# Side-chain choices in a minibinder against a PknH-like domain

The starting design was a 64-residue minibinder that laid four strands against the PknH-like extracellular domain-containing protein of Mycobacterium.

Target sequence: MKSRWAAALLAVSLLTGCTHAIAGTARPAAGLKPNPLTGEVIKGVLVDDVVLANMLGQPFKGDPRLPPRFGGREKLQAGLGDIQPAECAGVSTMTIRSAYESADVKNVARETWWSAGESGKVISVAEAVVALPTAADAAALFAQFTQQWNGCNGKTLTISGGALNFSDEITEVRVDNSVLAATVYVQAAGATGGRRPEARALGLRVNCLVEVEVAFFSVQNSADPGTGDPHTSAVTIAHAVMDKISARS

Starting binder sequence: MENLNLKQLGDIADFQITDPDKGELVVFVWLFQDLDDPSKHYADYVFTHIETEVAFIIREEVKV

Co-folded model of the target and the binder:
């Protein structure tokens, strides 16, 4: 029986012309002071499954058991188990509460999109925006994250104390065009499947920190659909969110 | 295992479980066939904790 999902995806693909209006992502003119974003408006700056499908060349879907989240600091991730070294936890775990402990977090919006096709290079995309009171606050926190991430480059994190233990190797930490980026290789202890890449990005725009995680299967087959890249895809998505923040600020 | 030559056969299941230590989890299952030994199959289990959305993946050889 043919899937109703295939027909829906085709119709969405034909409407990609709607992204042309979004292509007018003009930045504020020189001398303009962008207004900080607070409250529910930050939910509108995350990119959706249509945008992700265009960017990554494979379809995505939400899961009603894992809905978009919005609120205050309680929507930051608590983490899963004991992460060592603790100062590197924010590189491997997106929006982890401990990394924001010193910040006056006003709002958090985050969501996860899952691969919708029968196959693809990407398992999932998680994206989030964390709003602070001012642009200066966000810039100060981003500078702090930059120092933390650089100090974590080449380190292996252990995540323990749960049902499973993980080893996460942090590689290729860099700052490019106001975006922190890293590739994290994740391996469950005792698993036979090898390690898999996660592309991580942390961006700064106005009063907001933008966080992205793109999870990949451990084996990349050139025949699998999609154009996702463990070294670049999170940065590309982070810039898309940053552009939407600018357009609304 | 970094050099496995696998063909993705598809997203074959998703379900919710209750873990005594971690609470409620959504599990997504992707199936693979080893192209170098087609009698071998692997499953990638993607566990996602509903409350925190922290995820982890385990690969196991499976029989189909």
């Amino acid at each position: 029986m043919k899937s109703r999902w295939a027909a829906a995806l085709l119709a969405v693909s034909l409407l990609t012309g709607c992204t042309h209006a979004i292509a007018g992502t003009a930045r504020p003119a020189a001398g303009l002071k962008p207004n900080p974003l607070t409250g529910e408006v930050i939910k509108g700056v995350l990119v959706d499954d249509v945008v992700l499908a265009n960017m990554l060349g494979q379809p995505f879907k939400g899961d009603p058991r894992l809905p978009p989240r919005f609120g205050g600091r309680e929507k930051l991730q608590a983490g899963l188990g004991d992460i060592q070294p603790a100062e590197c936890a924010g590189v491997s775990t997106m929006t982890i509460r401990s990394a924001y402990e010193s910040a006056d977090v006003k709002n958090v919006a985050r969501e996860t999109w899952w691969s919708a096709g029968e196959s693809g290079k990407v398992i999932s995309v998680a994206e989030a925006v964390v709003a602070l009171p001012t642009a200066a606050d966000a810039a100060a926190l981003f500078a702090q994250f930059t120092q933390q991430w650089n100090g974590c480059n080449g380190k292996t994190l252990t995540i323990s104390g749960g049902a499973l233990n993980f080893s996460d190797e942090i590689t290729e930490v860099r700052v490019d065009n106001s975006v922190l980026a890293a590739t994290v290789y994740v391996q469950a202890a005792g698993a036979t499947g090898g390690r898999r890449p996660e592309a991580r990005a942390l961006g700064l725009r106005v009063n907001c920190l933008v966080e992205v995680e793109v999870a990949f299967f451990s084996v990349q087959n050139s025949a699998d659909p999609g154009t996702g890249d463990p070294h670049t895809s999170a940065v590309t998505i982070a810039h898309a969110v940053m552009d939407k923040i600018s357009a609304r600020s | 295992m970094e050099n496995l030559n696998l063909k993705q056969l598809g997203d074959i299941a998703d379900f919710q479980i209750t873990d005594p230590d971690k609470g409620e989890l959504v599990v997504f299952v992707w199936l693979f066939q080893d192209l170098d030994d087609p009698s071998k199959h692997y499953a990638d289990y993607v566990f996602t904790h509903i409350e925190t959305e922290v995820a982890f993946i385990i690969r196991e050889e499976v029989k189909v």

All structures and changes in binding described here came from calculation, and none was checked by experiment.

The binder's middle strands covered target Leu66, Trp114, Ile123 and Phe217. Strand 1 presented acidic side chains to target Lys61 and Arg65. Strand 4 paired binder Glu53 with target Arg69 and Arg110, and set nonpolar residues against target Leu80, Leu164 and Phe166. Each variant was built on and compared with the baseline, meaning the best design up to that point.

1. E51I replaced a binder loop glutamate that only grazed target Arg69 and Arg110. Predicted binding was essentially unchanged, and the baseline stood. Ile51 formed a backbone hydrogen bond to target Arg110 while binder Thr52 lost its own, suggesting an even exchange.

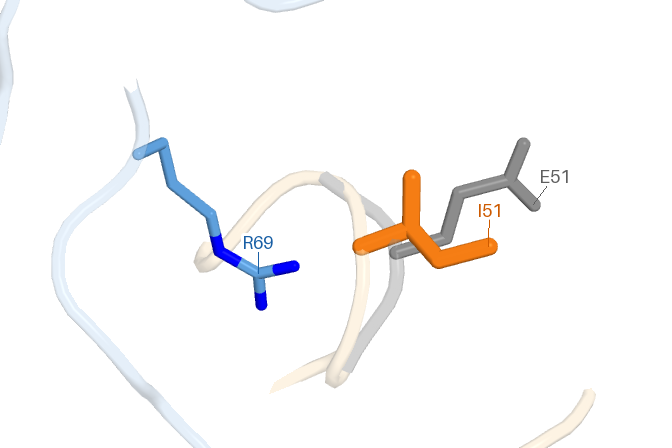
E51I is shown near target Arg69, with the old side chain gray, the new one orange and the target blue. In every panel, a dashed line is a polar contact in that particular model; the text counts only contacts that most of the models share.

2. I50E put a charge on a binder loop residue that rested on target Leu66 and made a backbone hydrogen bond to target Arg69. The calculation showed no clear preference, and the mutation was dropped. The backbone bond survived, the Leu66 contact did not, and the binder shifted. Gains elsewhere, including binder His49 against target Leu80, may have offset the losses.

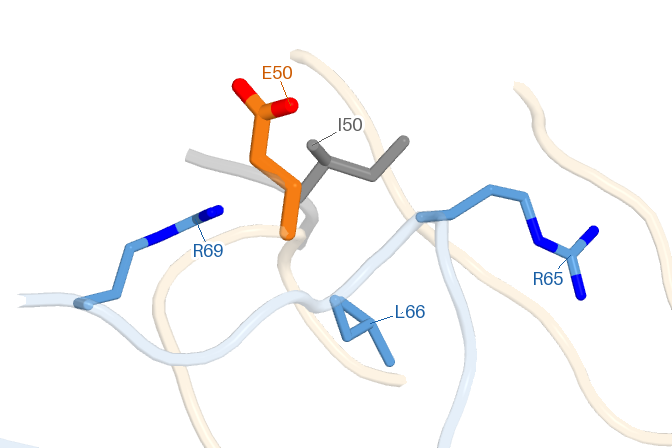
I50E is shown with target Arg65, Leu66 and Arg69.

3. T48W enlarged a strand 3 threonine lying against target Leu66 and Trp114. The variant was strongly disfavored by the calculation and was discarded. The binder could no longer be placed reliably, so no new contacts could be read. The rigid indole was probably too bulky for this site.

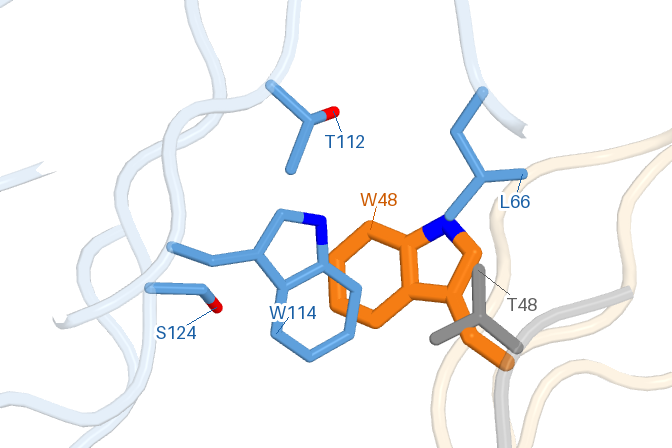
T48W is shown among target Leu66, Thr112, Trp114 and Ser124.

4. F28K exchanged a strand 2 phenylalanine, in contact with target Asp63, Leu66 and Trp114, for lysine. It was predicted to boost binding greatly and became the baseline. Lys28 still lay against target Trp114 and formed a salt bridge with target Asp63, despite the nearby positive charge of target Arg65. Lysine plausibly suited this mixed surface by offering a hydrocarbon stem to the ring and a charged tip to the acid.

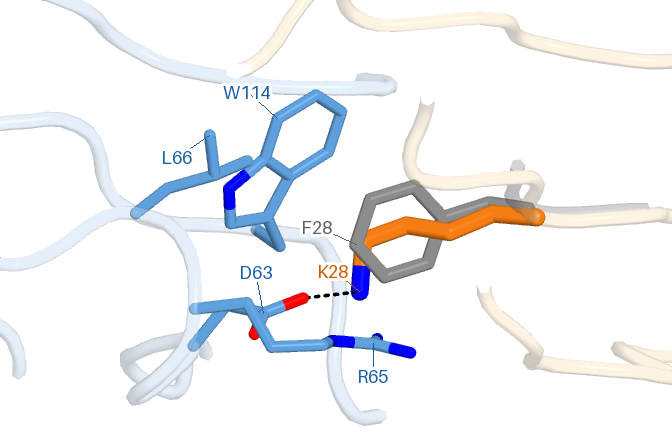
F28K is shown with target Asp63, Arg65, Leu66 and Trp114.

5. Q8W/T52W introduced two tryptophans. Binder Gln8, on strand 1, had touched target Ser119 and Phe217 and hydrogen-bonded to the backbone of target Gly120, while loop residue Thr52 had skimmed target Gln77, Gly79 and Arg110. The modelled interface deteriorated sharply, and neither mutation was kept. Trp8 spread over target residues 118 to 120 and Phe217 without the hydrogen bond, and Trp52 met target Ala78. Losing that bond may have mattered, but the two effects could not be separated.

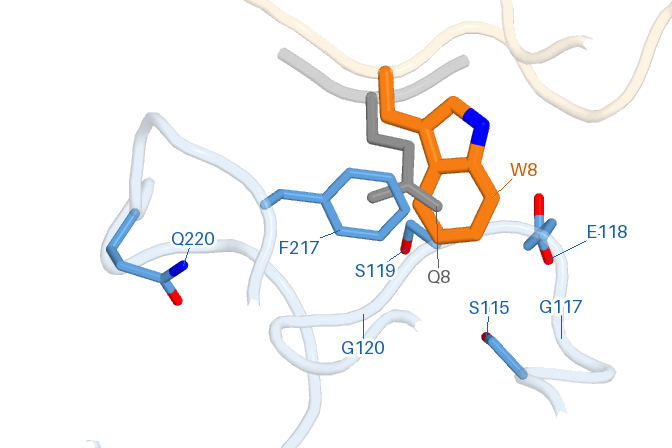
Q8W is shown with target residues including Glu118, Ser119, Gly120 and Phe217.

6. K22L/A55L changed a binder loop lysine that touched target Ala163 and a strand 4 alanine with no consistent partner. The pair was favored by the calculation and carried forward. Leu22 settled against target Leu80 and Leu164, and Leu55 reached target Trp114. Burial of more nonpolar surface was the likely benefit, although neither leucine could be credited alone.

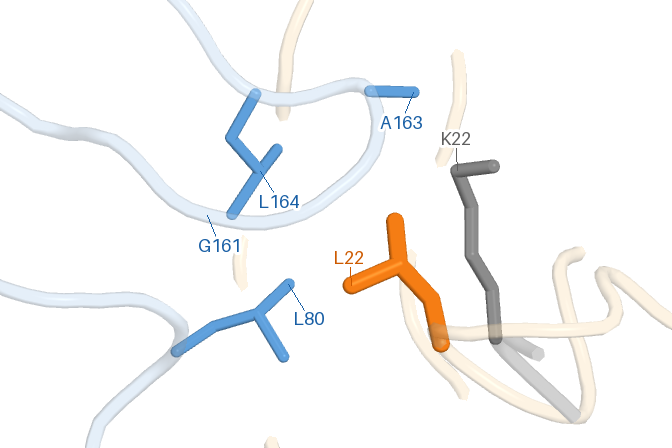
K22L is shown with target Leu80, Gly161, Ala163 and Leu164.

7. Q8Y/K28Q altered both the glutamine bonded to target Gly120 and the lysine that engaged target Asp63 and Trp114. The combination was predicted to diminish binding severely and was rejected. No dependable arrangement of the complex emerged. An aromatic ring at position 8, the missing charge at position 28, or both could have been responsible.

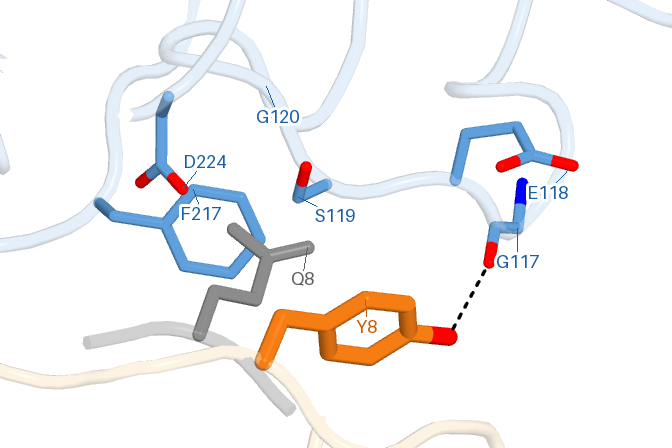
Q8Y is shown with target Gly117 to Gly120, Phe217 and Asp224.

8. D11A trimmed a strand 1 aspartate that, in this baseline, only brushed target Gly117 and Glu118. The modelled interface was about as good as before, so the baseline was retained. Ala11 remained in marginal contact with target Glu118, which suggested that the carboxylate had contributed little.

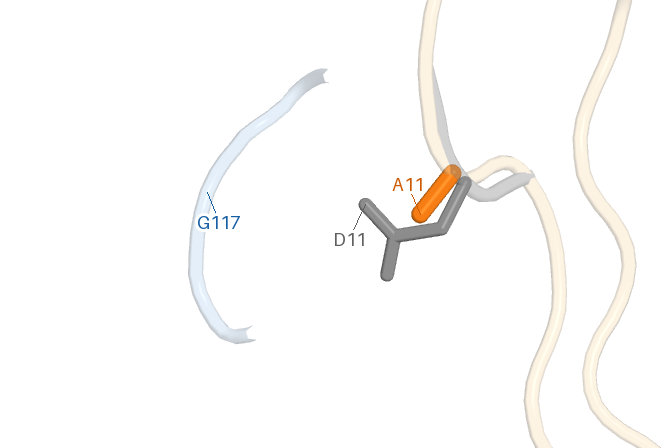
D11A is shown beside target Gly117.

9. D11S/L55D changed the same peripheral aspartate together with the binder leucine lying on target Trp114. The calculation was indifferent, and the pair was not adopted. Ser11 scarcely reached target Glu118, and Asp55 sat near the like charge of target Glu213. The contacts did not explain why this was tolerated, but the result hinted that Leu55 was dispensable.

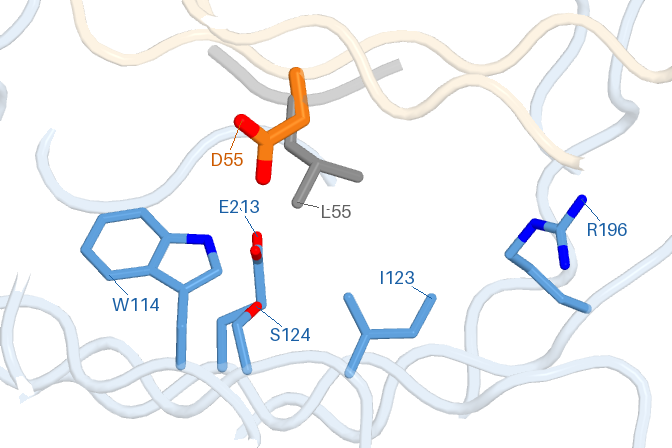
L55D is shown with target Trp114, Ile123, Ser124, Arg196 and Glu213.

10. T48K lengthened the strand 3 residue that contacted target Leu66 and Trp114. The modelled interface improved, giving a new baseline. Lys48 kept those contacts and hydrogen-bonded to target Thr112, Ser124 and the backbone of Trp113. A slender, flexible chain could apparently reach polar groups where tryptophan had not fitted. Meanwhile binder Trp30 gained contact with target Trp114, and binder Lys28 lost its salt bridge to target Asp63, so that pairing was not essential here.

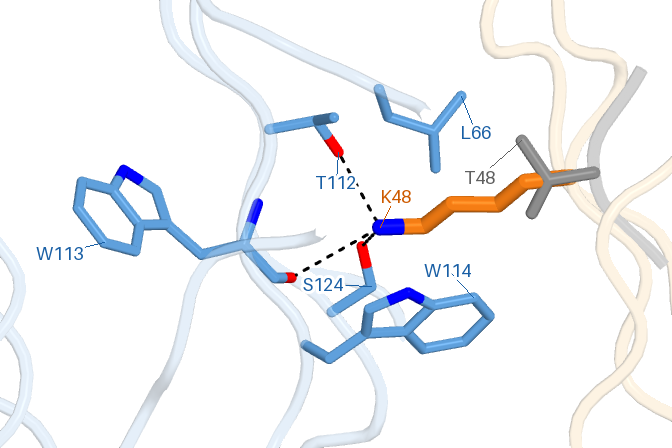
T48K is shown with target Leu66, Thr112, Trp113, Trp114 and Ser124.

11. K48T/V54T returned the hydrogen-bonding lysine to threonine and added a hydroxyl at a strand 4 position resting on target Leu80. This variant was disfavored by the calculation and set aside. Thr54 still touched target Leu80, whereas Thr48 retained only target Leu66. Given variant 10, the loss of the lysine's contacts was the likelier cause, though V54T may have contributed.

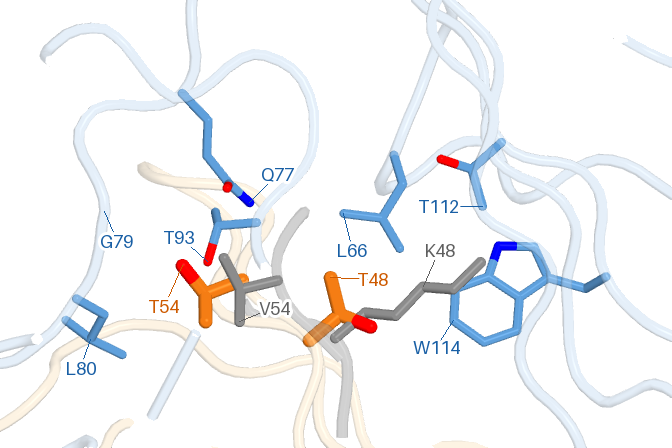
K48T/V54T is shown with target residues including Leu66, Leu80, Thr112 and Trp114.

12. N5Q/D14E extended two binder side chains by one methylene each. Asn5, in a loop, had no regular partner, and Asp14, on strand 1, formed a salt bridge with target Arg65. Predicted binding hardly moved, and the baseline stayed. Gln5 found no partner either. Glu14 kept the bridge and leaned on target Arg65, but also approached the negative charge of target Asp63.

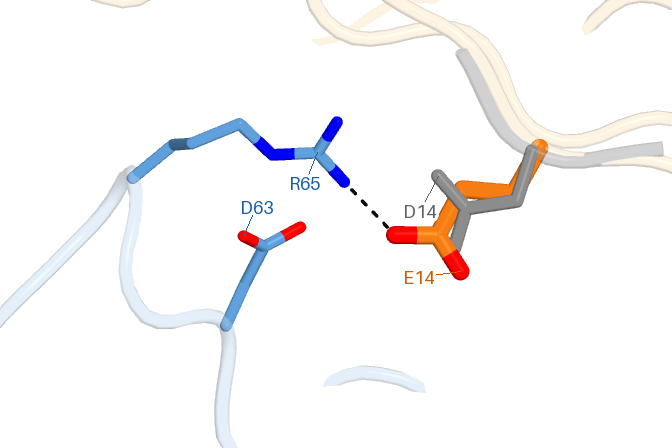
D14E is shown with target Asp63 and Arg65.

13. D14E alone lengthened the acid paired with target Arg65. It too was neutral in the calculation and was not retained. Glu14 made the same contacts as in variant 12, so added packing and charge repulsion may have cancelled. The comparison also implied that N5Q had done little.

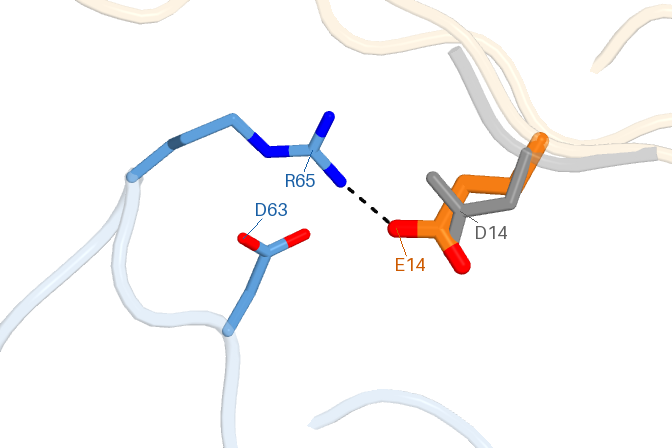
The single mutation D14E is shown beside target Asp63 and Arg65.

14. Q16D placed an acid at a strand 1 position in slight contact with target Arg65. The modelled interface neither improved nor deteriorated appreciably, and Gln16 was kept. Asp16 did form a salt bridge with target Arg65. That arginine was already paired with binder Asp14, perhaps leaving little for another acid to gain.

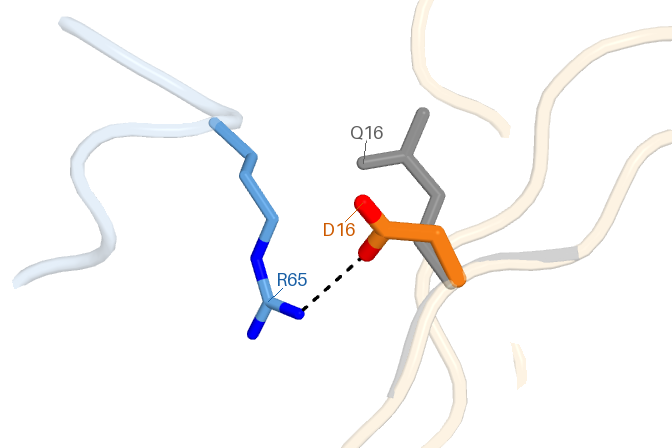
Q16D is shown beside target Arg65.

15. Q8N/R59Q shortened the glutamine that engaged target Ser119, Gly120 and Phe217, and neutralized a strand 4 arginine at the fringe of target Thr192, Gly193 and Ser218. Computed binding stayed roughly level, leaving the baseline in place. Asn8 touched only target Ser119, and Gln59 grazed target Ser218. A new backbone hydrogen bond between binder Gly10 and target Glu118 may have compensated. The Gly120 bond thus seemed replaceable, making bulk a more plausible objection to aromatic residues at position 8.

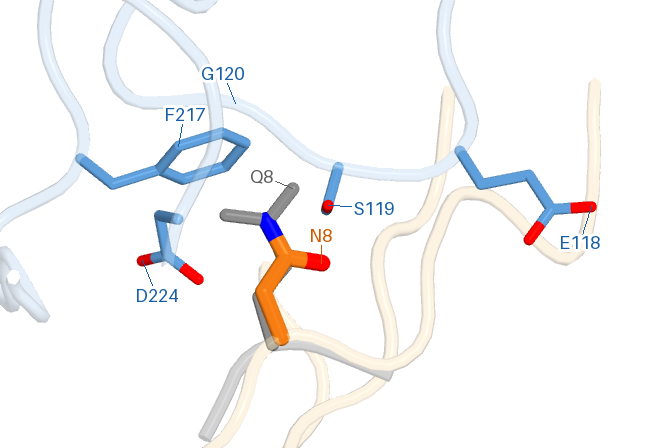
Q8N is shown with target Glu118, Ser119, Gly120, Phe217 and Asp224.

The best design overall was variant 10, which carried K22L/F28K/T48K/A55L. The calculation favored it far above the starting design, and its interface was modelled with confidence.

Final binder sequence: MENLNLKQLGDIADFQITDPDLGELVVKVWLFQDLDDPSKHYADYVFKHIETEVLFIIREEVKV

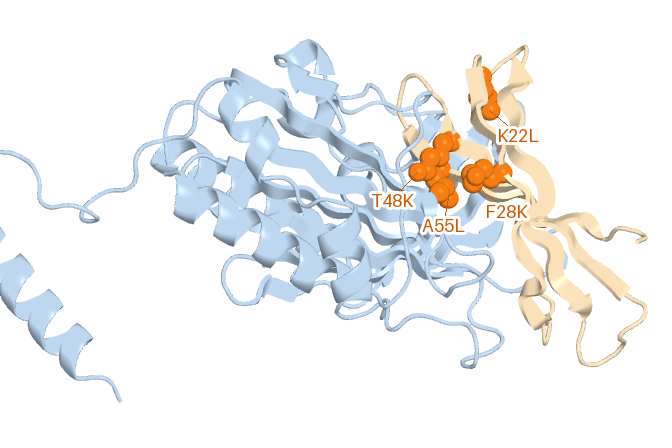
The final complex is shown with the target pale blue, the binder pale orange and the side chains that differ from the start as orange spheres.

The predictions favored a binder that covered target Leu66, Trp114, Ile123 and Phe217 with hydrocarbon while satisfying nearby polar groups. Binder Val26, Trp30, Phe32, Val46 and Ile50 supplied nonpolar cover. Lysine was preferred at binder positions 28 and 48, where both chains lay on target Trp114 and Lys48 also reached target Thr112, Trp113 and Ser124. A second patch, target Leu80, Leu164 and Phe166, was met by the nonpolar binder residues Leu22, Val54 and Phe56. The favored design also kept acids at binder positions 14 and 53, facing target arginines, and a modest amide at position 8.

The predictions argued against tryptophan at binder position 48 and phenylalanine at 28. Less certainly, because they were tested only alongside other mutations, aromatic residues at 8 and 52 and glutamine at 28 were also disfavored. Changes at peripheral positions 5, 11 and 51, or an extra acid facing target Arg65, brought no predicted benefit.